Side-chain replacements in a nanobody directed at steroid delta-isomerase

The target is a bacterial steroid delta-isomerase, possibly represented here by a single domain. The site under study combines a helical stretch, several strands and nearby loops. All structures and outcomes below are computed, with effects on binding inferred from predicted complexes rather than measured.

Target sequence: MPTPTDLAQRQLDAYNSHDLEAFVACYHPEVEIRDFPAGTLRFSGHAAMRERYGPMFAQGTVHAALVGRVEEGAVVMDQEHVTGVGDEPLTAVAIYEVEGELIRRVWFVRPREEPAA

The binder is a 125-residue nanobody with the starting sequence: QVQLQESGGGLVQAGGSLRLSCAASGRRLSYFHMGWFRQAPGKEREFVAAIINNGGYTKYVDSVKGRFTISRDNSKNTVYLEMNSLKPEDTAVYYCGAVLPFYGLVDLEGDLDYWGQGTQVTVSS

Folding the sequences together gives this model.
């Protein structure tokens, strides 16, 4: 039985391998992707995941380096440095909620560019 | 931050062509996925076209496929919309927008992080 940490790692490995179908397979068919802390639903389901991740995986340049990970019950929070999306690294936090052997919900703490001082 | 400025709008006869430009300052456009949206009077803003940060993927609303082409020139920090075979229905204010890629998670048809001021395109019949 995979732990929530095992599942978070499995999707991270698939992301870094640019393997779209392996990546999508880590998620519940009705997975919800949401903003944090507002909770706004961005999209749900496998078809929407393929649409949003497919083009970037086809580029073959993205890489997410795990900086820190916290697990509590069925929830895993990953802090990551993401490169290969643009010309500068991004810092991100993803929060995964696991149901059974699949990731059921994700919240992203979306980075915002700070206004000029 | 990034500031976006559209240009190239104007009045054109049906069947004609226009090229819109979106020039950026403050940040390199190669960092962003870019899109064009339009808003006609009394309507909600609608998606027109998008191009990912490296140019390898483009998407269009069905009503403009085959007529409009989005492109980017990173050396000029500019994104373009070539509009051919224009119709009166294409009359709108056209906005360019930019979104910062994140995990490859980009809703090209959704909310973008930065917007230009818009440029008017009017197609007379």
């Amino acid at each position: 039985m995979p732990t929530p940490t095992d599942l978070a790692q499995r999707q991270l490995d698939a992301y870094n391998s640019h393997d779209l179908e392996a990546f999508v397979a880590c998620y519940h068919p009705e997975v919800e992707i949401r903003d944090f802390p507002a909770g706004t639903l961005r999209f749900s389901g496998h078809a929407a995941m393929r649409e949003r991740y497919g083009p970037m995986f086809a580029q073959g340049t993205v890489h997410a380096a795990l900086v820190g990970r916290v697990e509590e019950g069925a929830v895993v929070m990953d802090q990551e440095h993401v490169t290969g999306v643009g010309d500068e690294p991004l810092t991100a936090v993803a929060i995964y909620e696991v149901e059974g052997e699949l990731i059921r919900r994700v919240w992203f703490v979306r980075p915002r560019e700070e206004p000029a001082a | 931050q990034v500031q976006l400025q559209e240009s190239g709008g104007g009045l054109v006869q049906a069947g004609g062509s226009l090229r819109l430009s979106c020039a950026a300052s403050g940040r390199r456009l190669s960092y962003f996925h870019m899109g064009w949206f339009r808003q006609a009077p009394g309507k909600e803003r609608e998606f027109v076209a998008a191009i990912i940060n490296n140019g390898g993927y483009t998407k269009y609303v069905d009503s403009v496929k085959g007529r409009f082409t989005i492109s980017r020139d990173n050396s000029k920090n500019t994104v373009y919309l070539e509009m051919n075979s224009l119709k009166p229905e294409d009359t709108a204010v056209y906005y360019c927008g930019a979104v910062l890629p994140f995990y490859g998670l980009v809703d090209l048809e959704g909310d973008l992080d930065y917007w230009g001021q818009g440029t008017q395109v009017t197609v007379s019949s």

Residues are numbered sequentially along each chain, not by an antibody convention. The nanobody approaches the target with its three variable loops, CDR1, CDR2 and CDR3. Each round makes one or more replacements in the baseline, the best binder up to that point, and is compared with it.

(1) The F102->N variant's engagement with the target likely fades. In the baseline, this CDR3 phenylalanine rests against target A92, F108, R110 and P111, whereas the variant yields no reliable binding arrangement. A small polar amide is probably a poor substitute for a ring on this largely nonpolar surface. The baseline is unchanged.

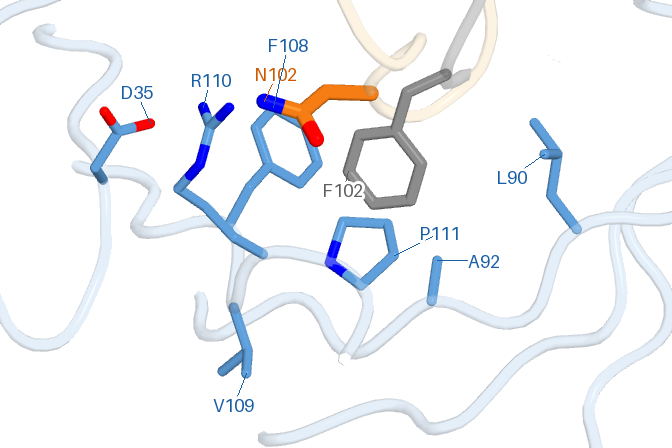
F102->N near target L90, A92, F108, R110 and P111, with the old side chain gray, the new one orange and target residues blue. Throughout, dashed lines are the polar contacts of just the one model drawn; the discussion ignores those that don't recur across predictions.

(2) Upon L100->D, L105->F and V106->T, all in CDR3, the complex is predicted to form more readily. Binder L100 offers target R110 a backbone hydrogen bond, while D100 pairs with its positive charge in a salt bridge. Binder L105 lies against target F43, Y53 and F108, while F105 lies against target P55 and hydrogen-bonds to target R52, backbone to backbone. Binder T106 packs against R52, which the valine only grazes.

The binder also shifts as a whole. Its Y31 and F102 reach target L90, Y31 leaves target E88, and its Y103 trades target E80 for I33. No single replacement can be credited, and all three enter the baseline.

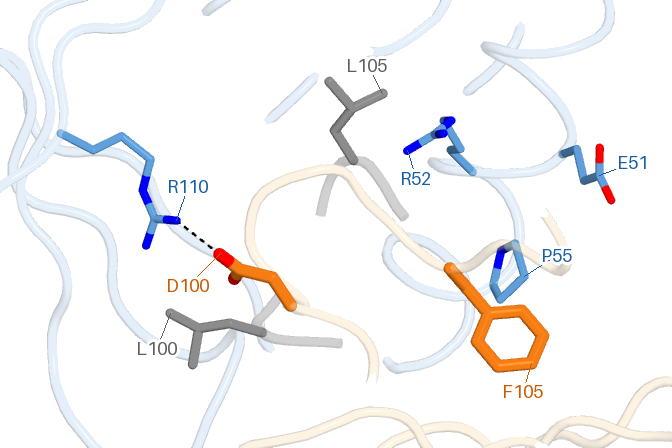
L105->F and L100->D near target E51, R52, P55 and R110, with the old binder superimposed on the new pose.

(3) After F32->Y in CDR1, the predicted affinity is about the same. Neither ring makes a lasting contact with the target, so the added hydroxyl has no evident partner there. A salt bridge appears between binder R27 and target E88 without a clear benefit, and the baseline keeps F32.

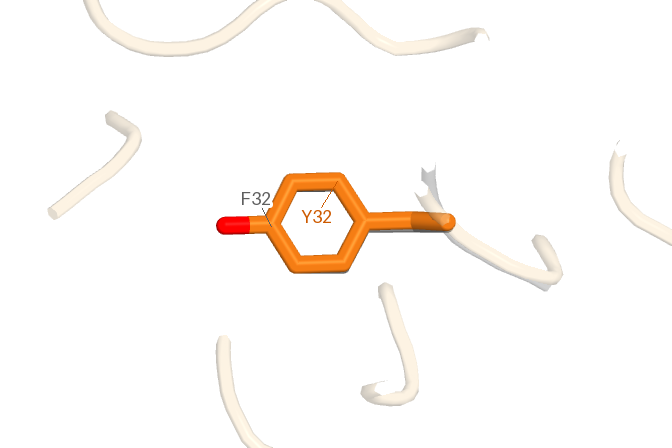
F32->Y, with no target residue close enough to be drawn.

(4) The variant combining N54->S, F105->L and D111->Q shows reduced binding in the prediction. In the baseline, N54 of CDR2 hydrogen-bonds to and packs against target Q59, binder F105 covers target P55, and D111 of CDR3 forms a salt bridge with target R52. The replacements shorten the first side chain, remove the ring of the second and neutralize the third. The model no longer places the binder with confidence, and the individual effects cannot be separated. None is retained.

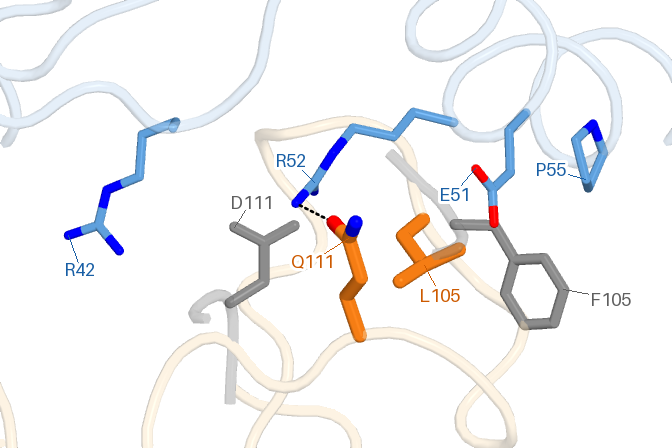
F105->L and D111->Q near target R42, E51, R52 and P55.

(5) With G104->K, engagement with the target likely weakens. This CDR3 glycine only brushes target R52 and M56, and the lysine variant has no dependable pose. A long, positively charged side chain may be hard to fit there, or the loop may need a backbone shape that glycine adopts most easily. G104 stays.

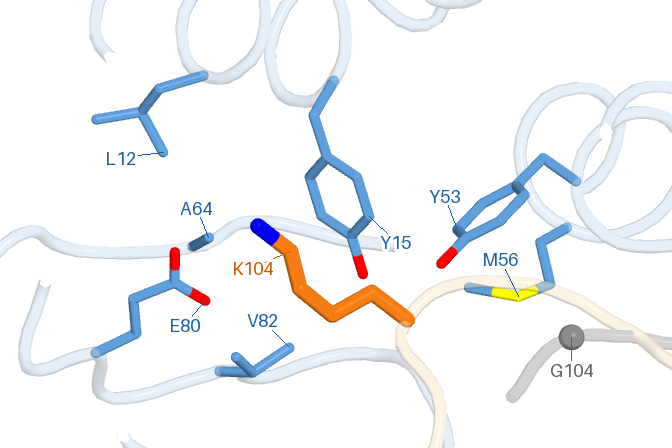
G104->K near target Y15, Y53, M56, E80 and V82, with the variant superimposed on the earlier design's pose.

(6) Upon D111->Y, the complex is expected to form about as readily as before. The aspartate's salt bridge to target R52 gives way to packing of the tyrosine against target T40 and R42, and binder R27 again pairs with target E88. The bridge at position 111 therefore seems replaceable, at least when other contacts arise. With no clear gain, the baseline keeps D111.

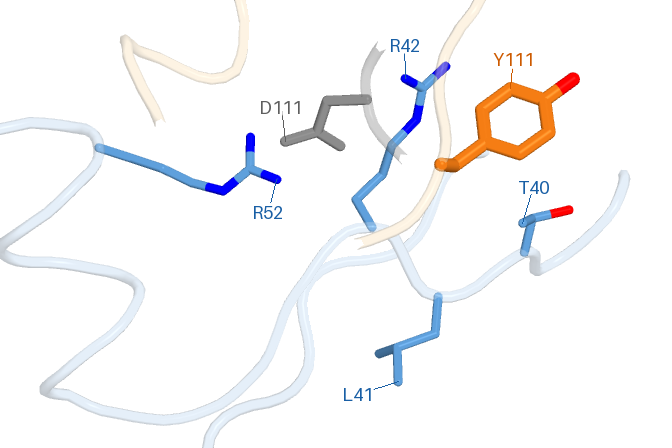
D111->Y near target T40, L41, R42 and R52.

(7) After Y31->R, N54->K and D100->S, the predicted affinity is much lower. In the baseline, Y31 of CDR1 lies on target L90 and hydrogen-bonds to target R110, binder N54 engages target Q59, and binder D100 pairs with R110. No credible complex emerges for the variant. Removing a carboxylate and adding positive charges plausibly suits the region around R110 poorly, although the responsible replacement is not isolated. All three are discarded.

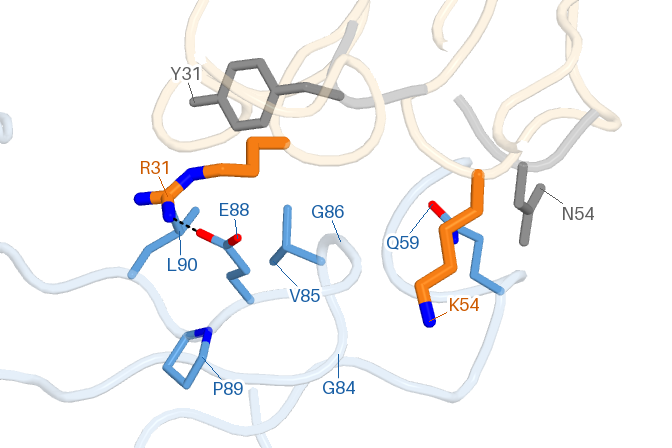
Y31->R and N54->K near target Q59, V85, G86, E88 and L90.

(8) The G104->D variant shows sharply reduced binding in the model. The glycine's light touch on target R52 and M56 gives way to an uncertain pose, even though aspartate could in principle pair with the arginine. Since both charges fare badly, the likelier constraint is limited room, backbone geometry or the cost of burying any charge. The baseline again keeps glycine.

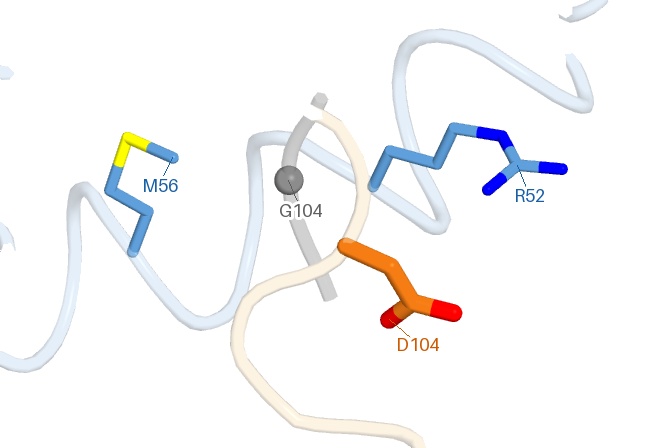
G104->D near target R52 and M56.

(9) The H33->N variant's engagement with the target likely intensifies, and by a large margin. Neither histidine nor asparagine at this CDR1 position touches the target consistently, so the contacts do not explain the result. An indirect effect on how the binder's loops sit is possible but unproven. N33 joins the baseline.

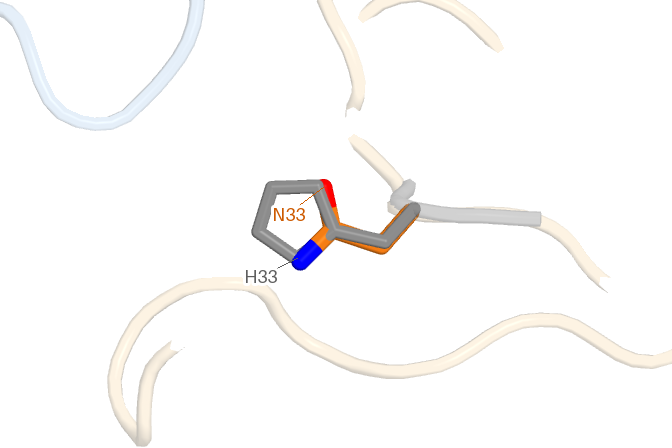
H33->N, with no target residue near enough to be shown.

(10) Upon Y103->R, the complex is predicted to form far less readily. This CDR3 tyrosine packs against target I33, R42 and F108 and hydrogen-bonds to target D35, while its backbone bonds to target R52. The arginine variant cannot be placed reliably. Arginine might pair with D35, but it probably cannot reproduce the fit of a flat ring with a polar tip, and it brings a positive charge toward the target's arginines. Y103 remains.

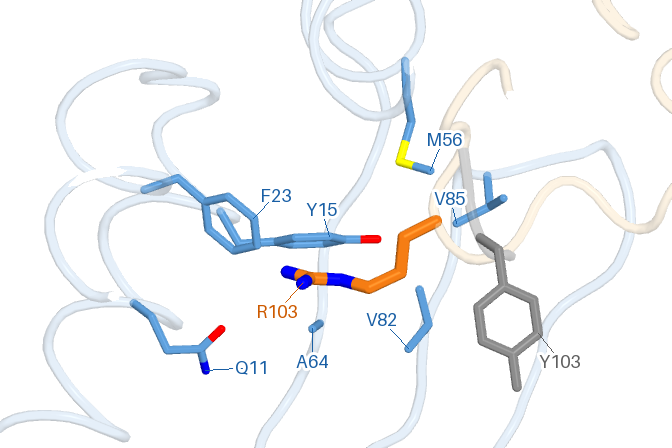
Y103->R near target Q11, Y15, F23, M56 and V82, with the variant superimposed on the earlier design's pose.

(11) After N53->D, N54->D and Y57->H, all in CDR2, the expected affinity is much lower. In the baseline, both asparagines hydrogen-bond to target Q59, binder N53 also bonds to the backbone of target V85, and binder Y57 rests on target P55. The variant has no well-defined pose. Aspartate at 53 cannot donate a side-chain hydrogen bond to a backbone carbonyl, adjacent carboxylates may repel each other, and histidine offers a smaller ring. Any of these could contribute, and the set is dropped.

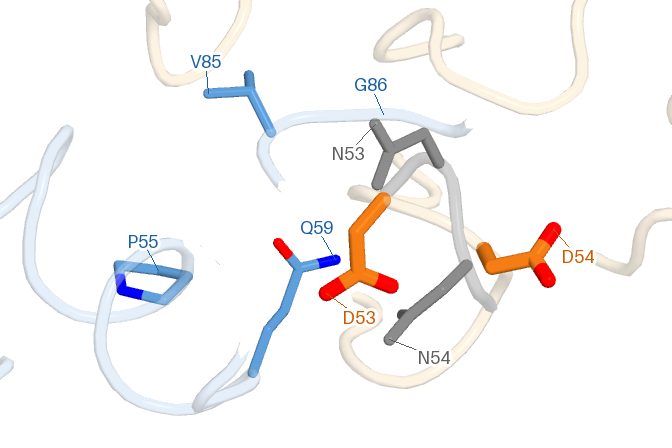
N54->D and N53->D near target P55, Q59, V85 and G86, with the variant superimposed on the earlier design's pose.

(12) The F102->I variant shows greatly reduced predicted binding. Isoleucine still packs against target L90, A92 and F108 and adds a backbone hydrogen bond to target Y53, but it loses the phenylalanine's contact with target R110. Elsewhere, binder I52 leaves target P55, binder N53 loses its bond to target Q59, and binder Y103 leaves target I33. New contacts with target V85, R52 and R42 evidently do not compensate. Together with round 1, this suggests that the position needs the size and flat shape of a ring as well as nonpolar character. F102 is kept.

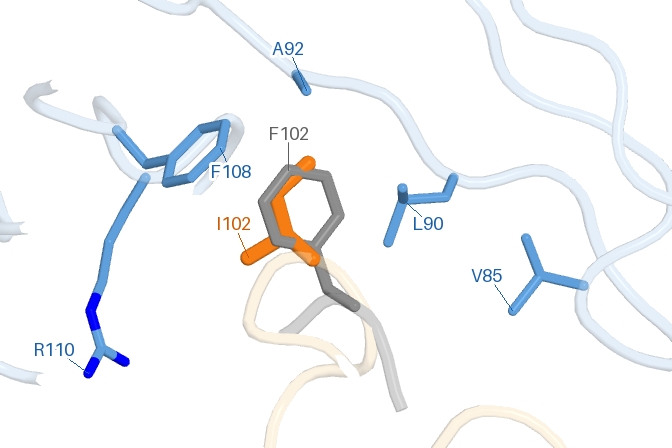
F102->I near target V85, L90, A92, F108 and R110.

(13) With F105->Q, engagement with the target likely fades substantially. Glutamine preserves the backbone hydrogen bond to target R52 but not the packing on target P55. The binder shifts, so that its S30 loses a hydrogen bond to target D87, its I52 leaves target P55 and Q59, and its R27 approaches the like-charged target R110. The ring on the proline thus appears to help position the whole binder, and the baseline retains it.

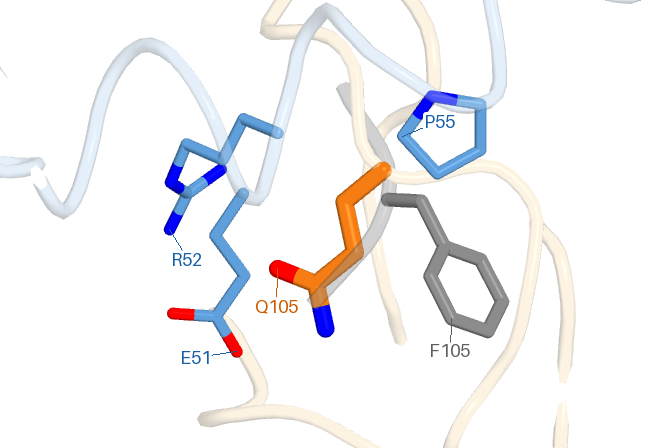
F105->Q near target E51, R52 and P55.

(14) Upon D107->R in CDR3, the complex is predicted to form less readily. The aspartate lies close to the equally negative target E51, so reversing its charge might seem helpful. The arginine, however, makes only glancing contact with E51 and forms no salt bridge. The contacts leave the loss unexplained, and D107 stays.

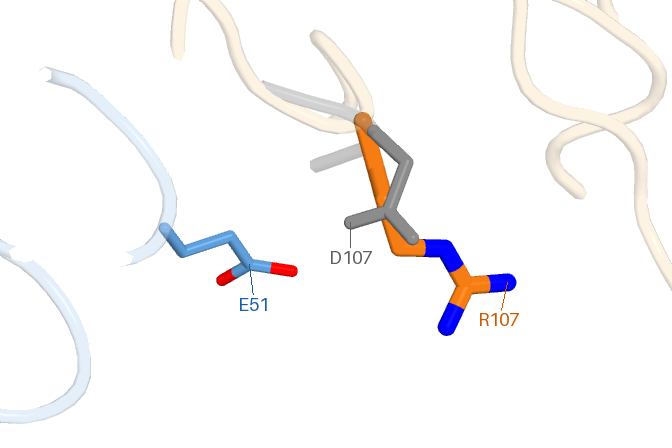
D107->R near target E51.

(15) After N54->D alone, the predicted affinity is higher. Aspartate hydrogen-bonds to and packs against target Q59, just as asparagine does. A carboxylate may accept the glutamine's hydrogen bond more strongly, although the contacts themselves show no difference. The loss in round 11 therefore probably stems from the other replacements or from their combination with this one. D54 enters the baseline.

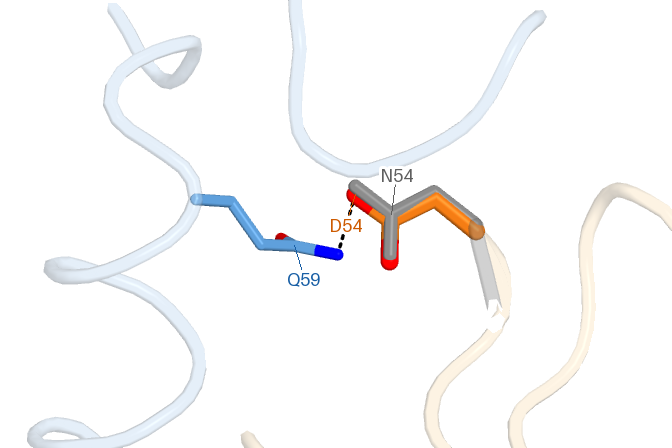
N54->D near target Q59.

(16) The variant carrying D54->N, P101->A and D111->G shows reduced binding in the model. Binder N54 keeps the hydrogen bond to target Q59 but not the packing. In CDR3, P101 packs against target V85, whereas alanine merely skims V85 and M56, and G111 gives up the salt bridge to target R52. Binder T106 gains contact with R52, but the links from binder R27, N53 and Y103 to target E88, Q59 and I33, respectively, disappear. Undoing round 15 likely accounts for part of the loss, and a more flexible CDR3 may add to it. The baseline stands.

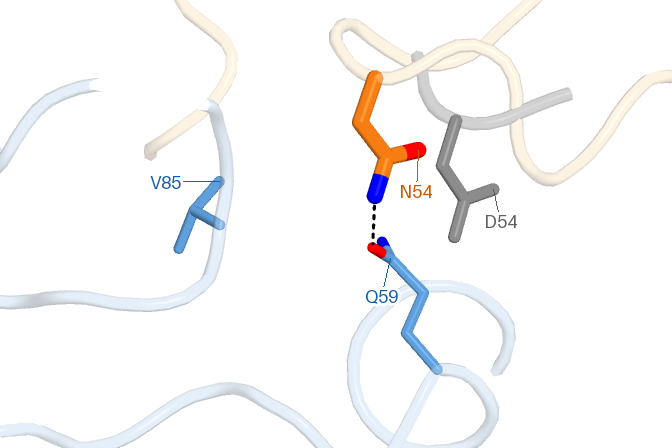
D54->N near target Q59 and V85.

(17) The F105->S variant's engagement with the target likely falls off steeply. The baseline phenylalanine lies on target P55 and bonds through its backbone to target R52, while the serine variant has no trustworthy pose. As with glutamine, a polar side chain apparently cannot stand in for the ring against the proline. F105 is retained.

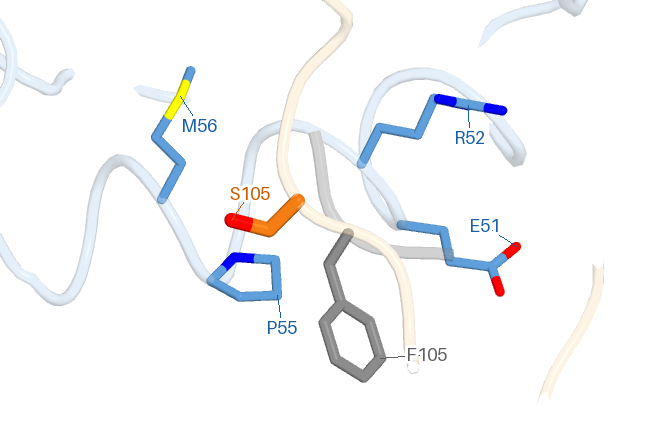
F105->S near target E51, R52, P55 and M56.

The best design is the baseline established in round 15, which carries H33->N, N54->D, L100->D, L105->F and V106->T. Its interface is modelled with confidence, and it is predicted to bind far better than the starting nanobody.

Final sequence: QVQLQESGGGLVQAGGSLRLSCAASGRRLSYFNMGWFRQAPGKEREFVAAIINDGGYTKYVDSVKGRFTISRDNSKNTVYLEMNSLKPEDTAVYYCGAVDPFYGFTDLEGDLDYWGQGTQVTVSS

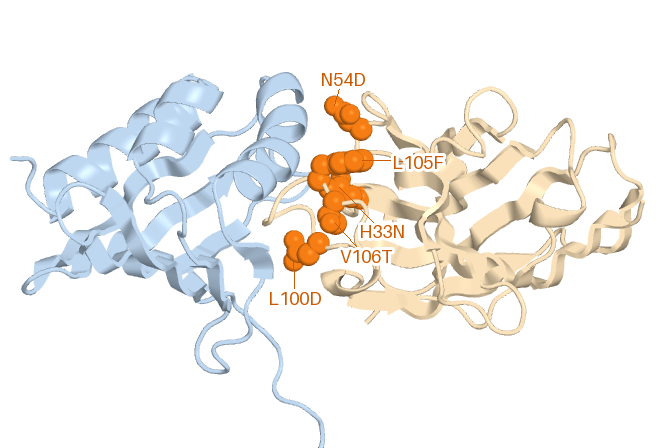
The whole final complex, with the target pale blue, the binder pale orange and the side chains that differ from the start shown as orange spheres.

For this target, the predictions favor an aromatic core in CDR3. Binder F102 covers target L90, A92, F108 and R110, binder Y103 sits against target I33, R42 and F108 while bonding to D35, and binder F105 lies on target P55. Glycine is preferred at position 104 between them. Around this core, the favored design places a carboxylate at binder 100 opposite target R110 and a proline at 101 against target V85, although neither is tested alone.

In CDR2, the predictions favor aspartate at 54 facing target Q59, in a design that keeps N53 as a hydrogen-bonding partner and I52 and Y57 against target P55. CDR1 meets target residues 86 to 90 through R27, S30 and Y31, and asparagine is strongly preferred to histidine at binder 33 despite making no steady contact. Binder positions 32 and 111 tolerate tyrosine. The changes to avoid, on this computed evidence, are asparagine or isoleucine at 102, arginine at 103, a charged side chain at 104, a polar one at 105, and arginine at 107, however attractive the nearby target E51 makes it look.